Interviewer: The target is a hydrogenase maturation protease: MAAGTLLIGYGNPGRGDDGLGPALARRIAARELPGVTVEIDYQLTVEHALLIASAATVVFADAALDADQPFYFRAIEEAGGQSLGSHSVSPPDALALARLLFGARTRGFVLGLRGACFGEMAEGLSPTALRSLAAAESFFLGWHEAEGQGLPISG

The starting minibinder is: QRVRIREPPPGYISPRRRELLKKIAERAMEKLDDNDLDPEYRERLFAVLEQLLQYFADSGDDEFLIELIEEFLEELRRRRQ

Computed backbone of the complex, before any changes:
Amino acid sequence: MAAGTLLIGYGNPGRGDDGLGPALARRIAARELPGVTVEIDYQLTVEHALLIASAATVVFADAALDADQPFYFRAIEEAGGQSLGSHSVSPPDALALARLLFGARTRGFVLGLRGACFGEMAEGLSPTALRSLAAAESFFLGWHEAEGQGLPISG
Amino acid sequence: QRVRIREPPPGYISPRRRELLKKIAERAMEKLDDNDLDPEYRERLFAVLEQLLQYFADSGDDEFLIELIEEFLEELRRRRQ
Repeated sequence: MAAGTLLIGYGNPGRGDDGLGPALARRIAARELPGVTVEIDYQLTVEHALLIASAATVVFADAALDADQPFYFRAIEEAGGQSLGSHSVSPPDALALARLLFGARTRGFVLGLRGACFGEMAEGLSPTALRSLAAAESFFLGWHEAEGQGLPISG
Repeated sequence: QRVRIREPPPGYISPRRRELLKKIAERAMEKLDDNDLDPEYRERLFAVLEQLLQYFADSGDDEFLIELIEEFLEELRRRRQ
């Protein structure tokens, strides 16, 4: 039965701020929150559909290009799957696959974290990314607490 | 918004990841065996199996799974005659 929240943080930590998704996921994993499962990867893949199907809610955390705010949080409204079979899997694709293969009714959200420096730095997060990370972590904690109480929340 | 291209993962597939990928492939093949499957879903599942073949070919690992998927796809083409 589907229960709890799955947080998938993805990106390449070796390419500057592309490590934001993994960085957020690591911080959330360290808090050991009840009802939260954390997955970290370089990119989304088709096998994530199996993990997604086991959760009531999935949050896809990734670095965002050209964002005006430290982060954004958006529900995935509809219909992925048109890009299945391509080199990259998007959050709507992963969710659609979970639905298709396993009958999943998982709610999906994208948590995009503002970055500034991608691939131009050796490793590590920029000052902008560090601020985005802190803000997104604080948001996720509040959102998760509100979900446990049945209160609606959006970022 | 600019597109960010990520390099494919290294060729190594961990035992855990391999088991997850095998389950996905088996479930997709099981669904494709259903003659009443919606054509749109059929096309999507076919694409998933092709993606898995490419992924395993790039890794150079799991030849058995590759052969299983390839034989299944060949049989499926024969049945669509």

Where do they meet?

Designer: Two binder helices cover a hydrophobic patch including target Val46, Leu50, Leu84, Leu97, Leu100, Leu101 and Phe102, while binder arginines pair with nearby acids. Every structure and outcome here is a computational prediction, with no experiment behind it. Each variant builds on the running best, and its swaps carry forward only if it ranks higher.

Interviewer: Take p.Arg6Phe with p.Lys23Ile. In the binder's opening loop, Arg6 touches target Tyr10 and Tyr42 and pairs with Asp18 and Asp62; first-helix Lys23 touches target Leu50.

Designer: The rank is essentially unchanged. Phe6 has no lasting contact, while Ile23 adds target Phe102. Gains may offset losses.

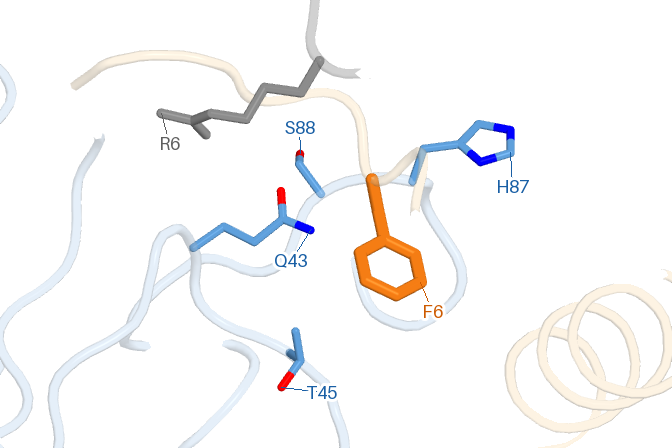
p.Arg6Phe overlaid, old side chain gray and new orange, with target Gln43, Thr45, His87 and Ser88 in blue. The close-ups each come from a single predicted structure, whose polar contacts are dashed; the text follows the consensus of the predictions, so the two can differ.

Interviewer: What about p.Lys31Val and p.Glu40Arg? First-helix Lys31 rests against target Leu101; second-helix Glu40 has no regular partner.

Designer: This ranks higher and becomes the running best. Partners stay the same, so contacts don't explain it, though valine may suit a leucine neighbour better than charged lysine.

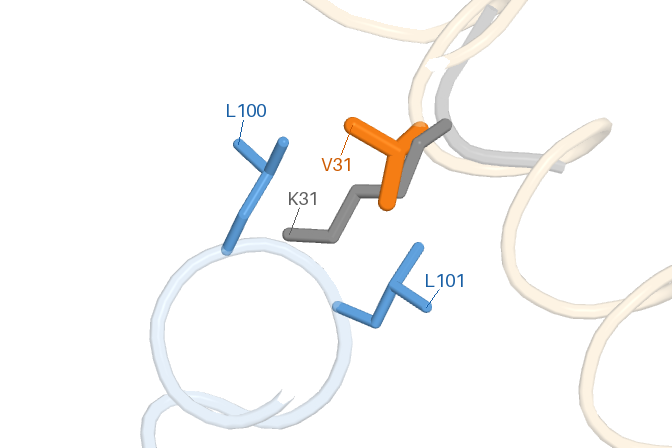
p.Lys31Val beside target Leu100 and Leu101.

Interviewer: And p.Arg44Phe with p.Gln54Glu? Neither original second-helix residue holds a contact.

Designer: The pair is predicted to strengthen binding, and both stay. Phe44 meets target Gly81, Leu84, Asp93, Leu97 and Leu100; Glu54 remains free. Burying the ring probably helps, though neither swap is isolated.

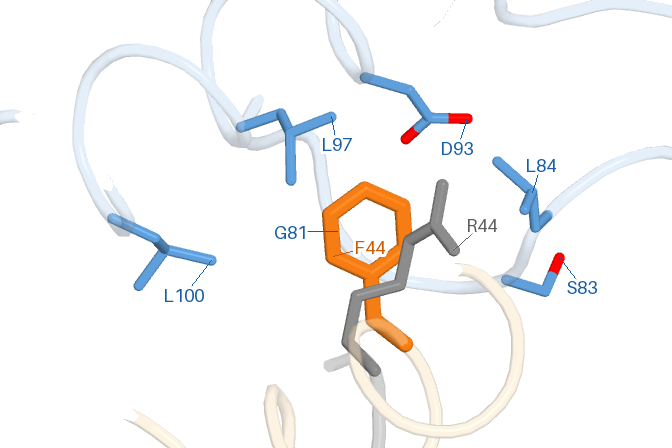
p.Arg44Phe among target Leu84, Asp93, Leu97 and Leu100.

Interviewer: Next, p.Arg4His, p.Ile24Val and p.Ala47Gly. Arg4 engages target Asp18, Asp62, Ala63 and Leu65; first-helix Ile24 touches target Val46, Glu47, Leu50, Leu101 and Phe102; second-helix Ala47 meets target Leu84.

Designer: It ranks higher, so all three carry forward. The binder shifts: His4 hydrogen-bonds to target Glu39, Val24 keeps target Glu47 and Phe102, and Gly47 only grazes its partner. Binder Leu20, Ala28 and Phe44 gain target Leu51, Leu101 and Ala96, respectively. Smaller side chains may let the helices settle better.

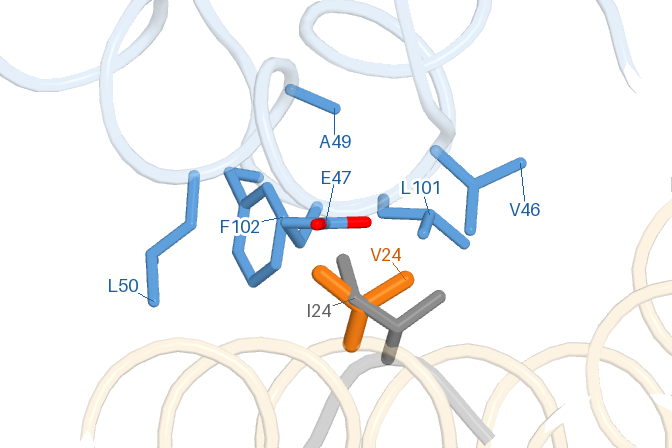
p.Ile24Val near target Val46, Glu47, Leu50, Leu101 and Phe102.

Interviewer: How about p.Val3Ile and p.Leu21Lys? The old residues touch target Ile40 and Glu47, respectively.

Designer: They rank about level with the running best. The binder moves and Ile3 loses contact, perhaps cancelling Lys21's new salt bridge to target Glu47.

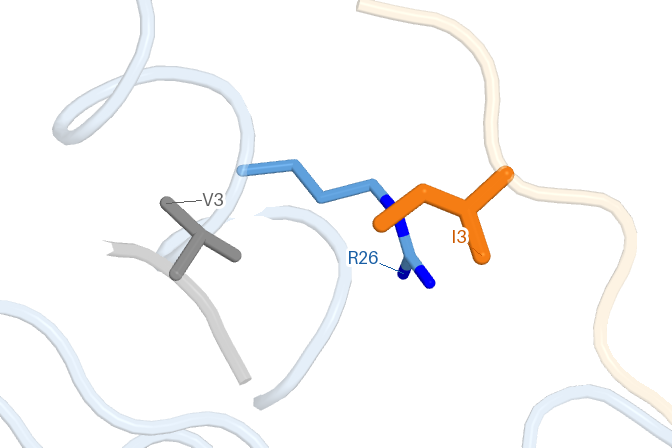
p.Val3Ile overlaid near target Arg26.

Interviewer: Consider p.Arg17Val, p.Leu37Met and p.Leu45Phe. Arg17 pairs with target Glu47, loop residue Leu37 is free, and second-helix Leu45 lies against target Leu100 and Leu101.

Designer: That ranks far lower, with no reliable placement of the binder. Lost charge pairing or crowding by the ring could be responsible.

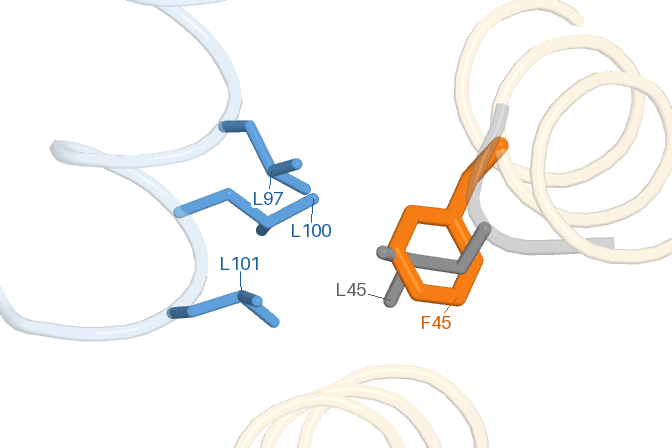
p.Leu45Phe laid onto the earlier pose, with target Leu97, Leu100 and Leu101.

Interviewer: What of p.Ile5Met and p.Arg27Trp? Ile5 touches target Ile40; Arg27 covers target Leu101 and Phe102, hydrogen-bonding to the former's backbone.

Designer: Binding is predicted to weaken greatly. The binder shifts, Met5 disengages, and Trp27 touches target Leu100 and Leu101 without that hydrogen bond, which may have positioned the helix.

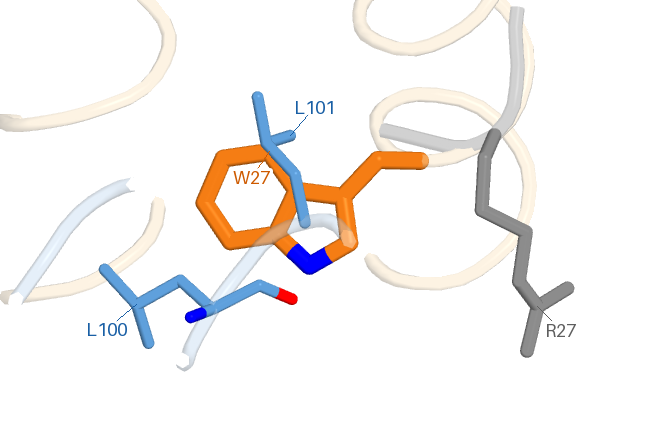
p.Arg27Trp overlaid beside target Leu100 and Leu101.

Interviewer: Then p.Val3Leu, p.Leu45Phe and p.Glu54Tyr? Val3 touches target Ile40, Leu45 meets its two target leucines, and Glu54 now hydrogen-bonds to target His87.

Designer: The variant ranks far lower. Its arrangement is too uncertain to read contacts, though the ring may again be too bulky.

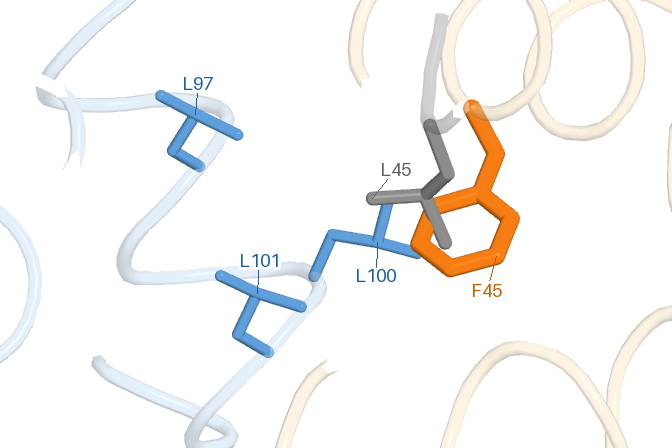
p.Leu45Phe with target Leu97, Leu100 and Leu101.

Interviewer: And p.Leu45Phe with p.Glu54Asn, starting from those same contacts?

Designer: It also ranks far lower. In a shifted pose, Phe45 only brushes target Leu100 and Asn54 has no partner. All three Phe45 variants fare badly, suggesting a poor fit, although each includes other swaps.

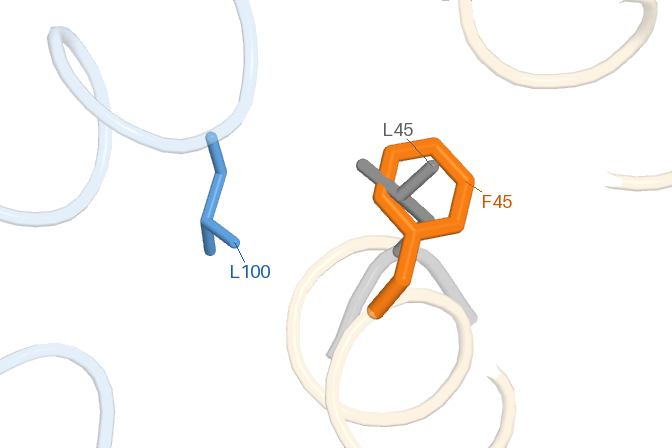
p.Leu45Phe overlaid near target Leu100.

Interviewer: How do p.Leu37Val and p.Val48Ile fare? Leu37 is free; second-helix Val48 sits among target Val46, Leu84 and Leu97.

Designer: They rank lower. Val37 stays free and Ile48 keeps those partners, but binder Ala28, Phe44 and Leu45 lose some packing. The extra carbon may wedge the surfaces apart.

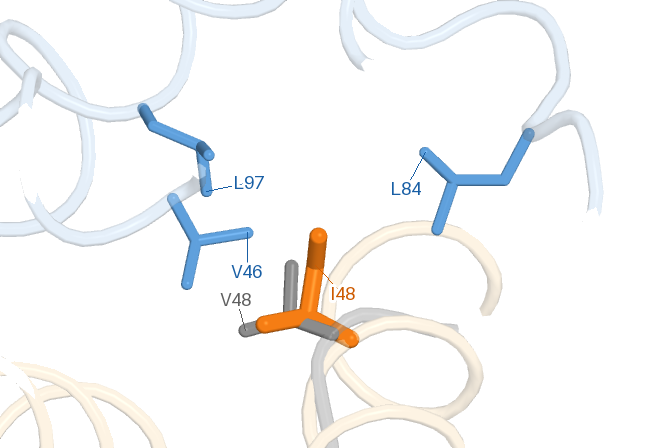
p.Val48Ile among target Val46, Leu84 and Leu97.

Interviewer: Now p.Arg16Leu and p.Tyr41Trp. Arg16 pairs with target Glu39; Tyr41 touches target Leu100.

Designer: These are predicted to weaken binding. Trp41 adds target Gly80, Gly81 and Ala96, but Leu16 makes no contact. The lost salt bridge may outweigh the added packing.

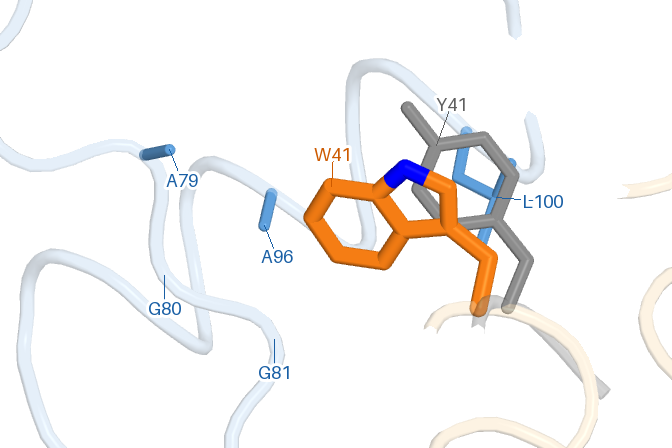
p.Tyr41Trp near target Gly80, Gly81, Ala96 and Leu100.

Interviewer: What about p.Ile5Met with p.Phe44Tyr? Ile5 meets target Ile40; Phe44 nestles among target Gly81, Leu84, Asp93, Ala96 and Leu97.

Designer: The pair ranks much lower. The binder moves, Met5 lets go, and Tyr44 merely skims target Gly80 and Gly81. Its hydroxyl may be costly to bury.

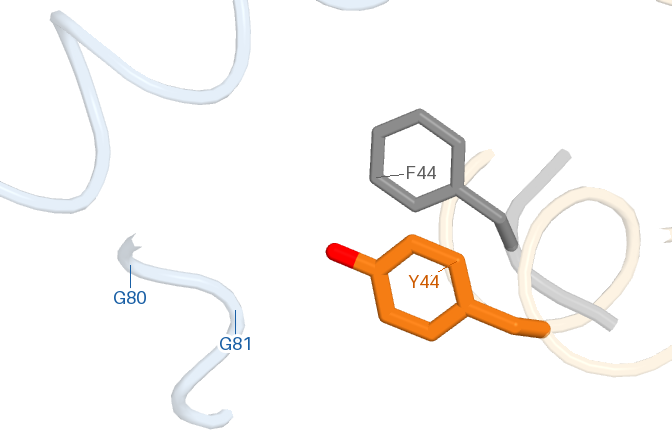
p.Phe44Tyr overlaid near target Gly80 and Gly81.

Interviewer: Take p.Val24Trp and p.Arg27Pro. Val24 touches target Glu47 and Phe102; Arg27 holds target Leu101 and Phe102.

Designer: Predicted binding weakens sharply. In a shifted pose, Trp24 hydrogen-bonds to target Val46's backbone and touches target Leu101, while Pro27 retains only target Phe102. Proline probably disturbs the helix, and tryptophan may crowd the interface.

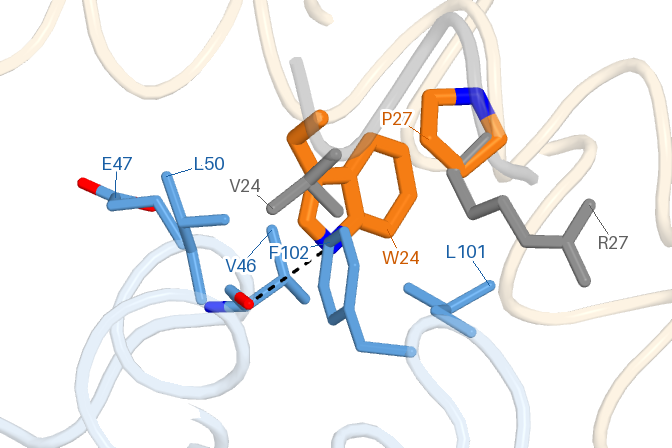
p.Val24Trp and p.Arg27Pro with target Val46, Leu101 and Phe102.

Interviewer: And p.Val3Lys, p.Phe44Gln and p.Tyr55Thr? Val3 meets target Ile40, Phe44 fills its pocket, and Tyr55 grazes target Gln43 and Thr45.

Designer: This ranks far lower. The binder shifts, Lys3 and Gln44 hold nothing, and Thr55 just brushes target Leu84. Polar side chains probably suit the hydrophobic sites poorly.

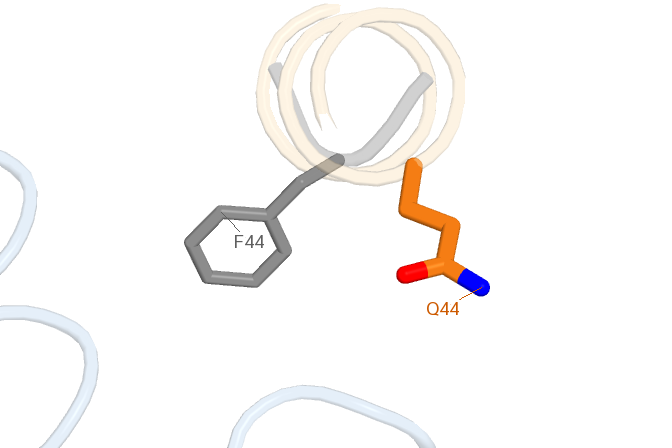
p.Phe44Gln overlaid, with no target residue close enough to draw.

Interviewer: How about p.Gln1His and p.Glu54Met? Gln1 hydrogen-bonds to target Val36's backbone, and Glu54 to target His87.

Designer: They rank lower. Neither replacement keeps a contact, so the missing hydrogen bonds may together explain it.

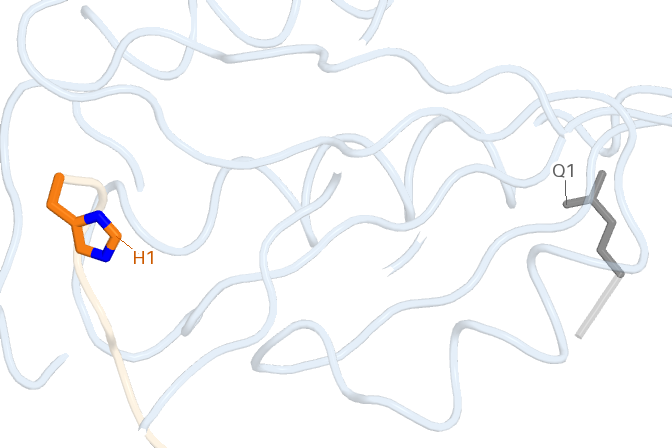
p.Gln1His overlaid, with no target residue within drawing range.

Interviewer: Consider p.Arg17Asn with p.Phe44Leu. Arg17 pairs with target Glu47, and Phe44 occupies its pocket.

Designer: Together they rank far lower. Asn17 scarcely reaches its partner; Leu44 keeps target Gly81, Leu84 and Leu97 but loses Asp93 and Ala96. Lost charge and an underfilled pocket could both contribute.

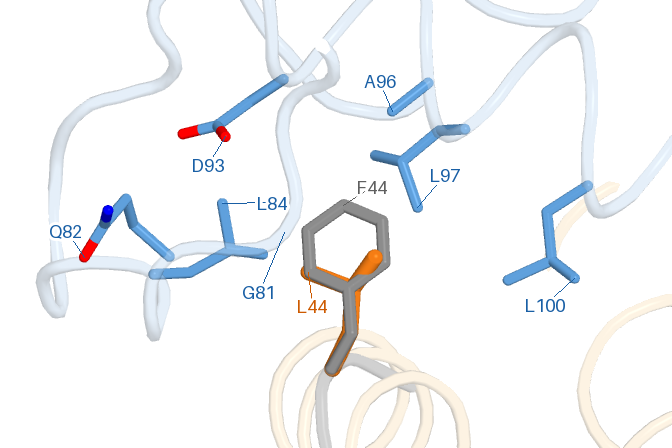
p.Phe44Leu among target Gly81, Leu84, Asp93, Ala96 and Leu97.

Interviewer: What of p.Tyr41Phe and p.Gly47Trp? Tyr41 touches target Leu100; Gly47 hardly reaches target Leu84.

Designer: The swaps are predicted to weaken binding. Phe41 keeps its partner and Trp47 meets target Ser83 and Leu84, but binder Phe44, Leu45 and Val48 lose some packing. Tryptophan may prop the helix away.

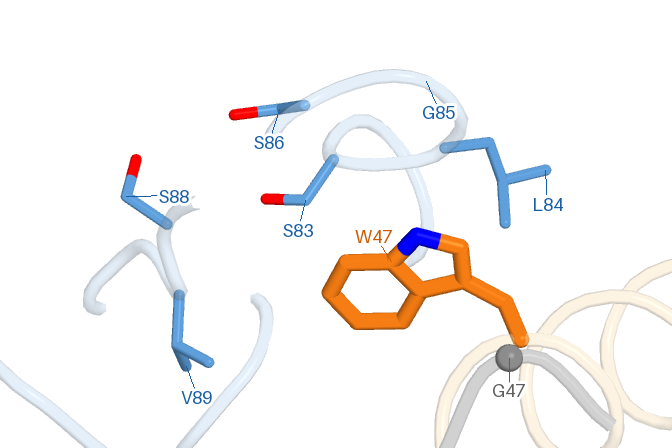
p.Gly47Trp beside target Ser83, Leu84 and Gly85.

Interviewer: And p.Ala28Glu with p.Glu54Lys? Ala28 touches target Leu101; Glu54 bonds to target His87.

Designer: The rank hardly moves. Glu28 keeps the contact while Lys54 loses the hydrogen bond, suggesting that bond is dispensable.

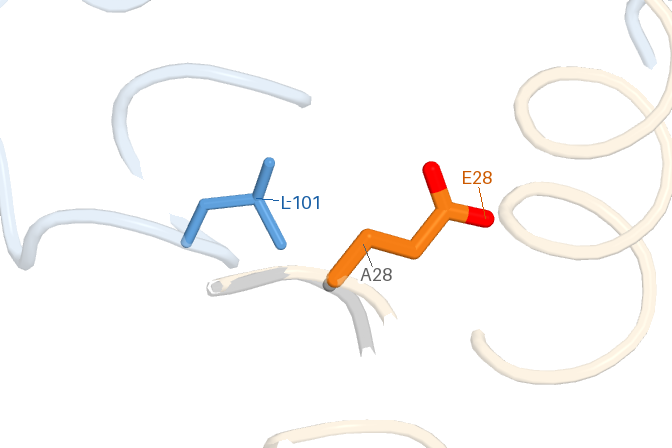
p.Ala28Glu beside target Leu101.

Interviewer: Which design is best overall?

Designer: The one carrying p.Arg4His, p.Ile24Val, p.Lys31Val, p.Glu40Arg, p.Arg44Phe, p.Ala47Gly and p.Gln54Glu. It ranks far higher than the start, with a confidently predicted interface: QRVHIREPPPGYISPRRRELLKKVAERAMEVLDDNDLDPRYREFLFGVLEQLLEYFADSGDDEFLIELIEEFLEELRRRRQ

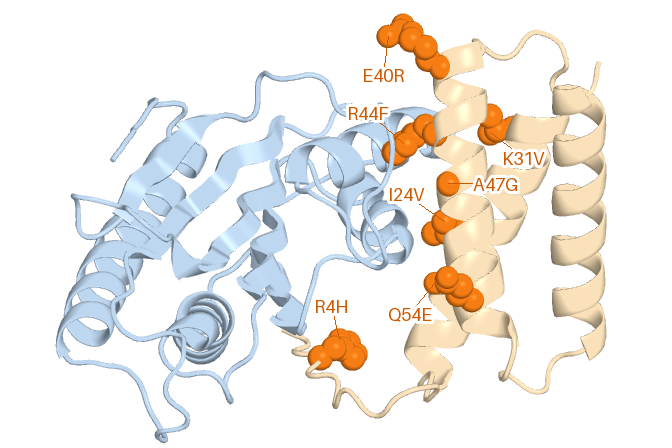
The final complex, target pale blue and binder pale orange, with changed side chains as orange spheres.

Interviewer: What does this target want from a binder?

Designer: The predictions favor a closely fitted hydrophobic core: binder Phe44, Leu45 and Val48 against target Leu84, Leu97, Leu100 and Leu101, supported by binder Leu20 and Tyr41, with compact residues at binder positions 24, 28, 31 and 47. Around it, they favor binder Arg16 and Arg17 pairing with target Glu39 and Glu47, binder Arg27 bonding to target Leu101's backbone, and binder Val3 and Ile5 against target Ile40.

Because swaps come in groups, individual roles remain inferences. Still, the predictions argue against replacing Phe44, adding bulk at binder positions 45, 47 or 48, putting proline in the first helix, or removing those arginines.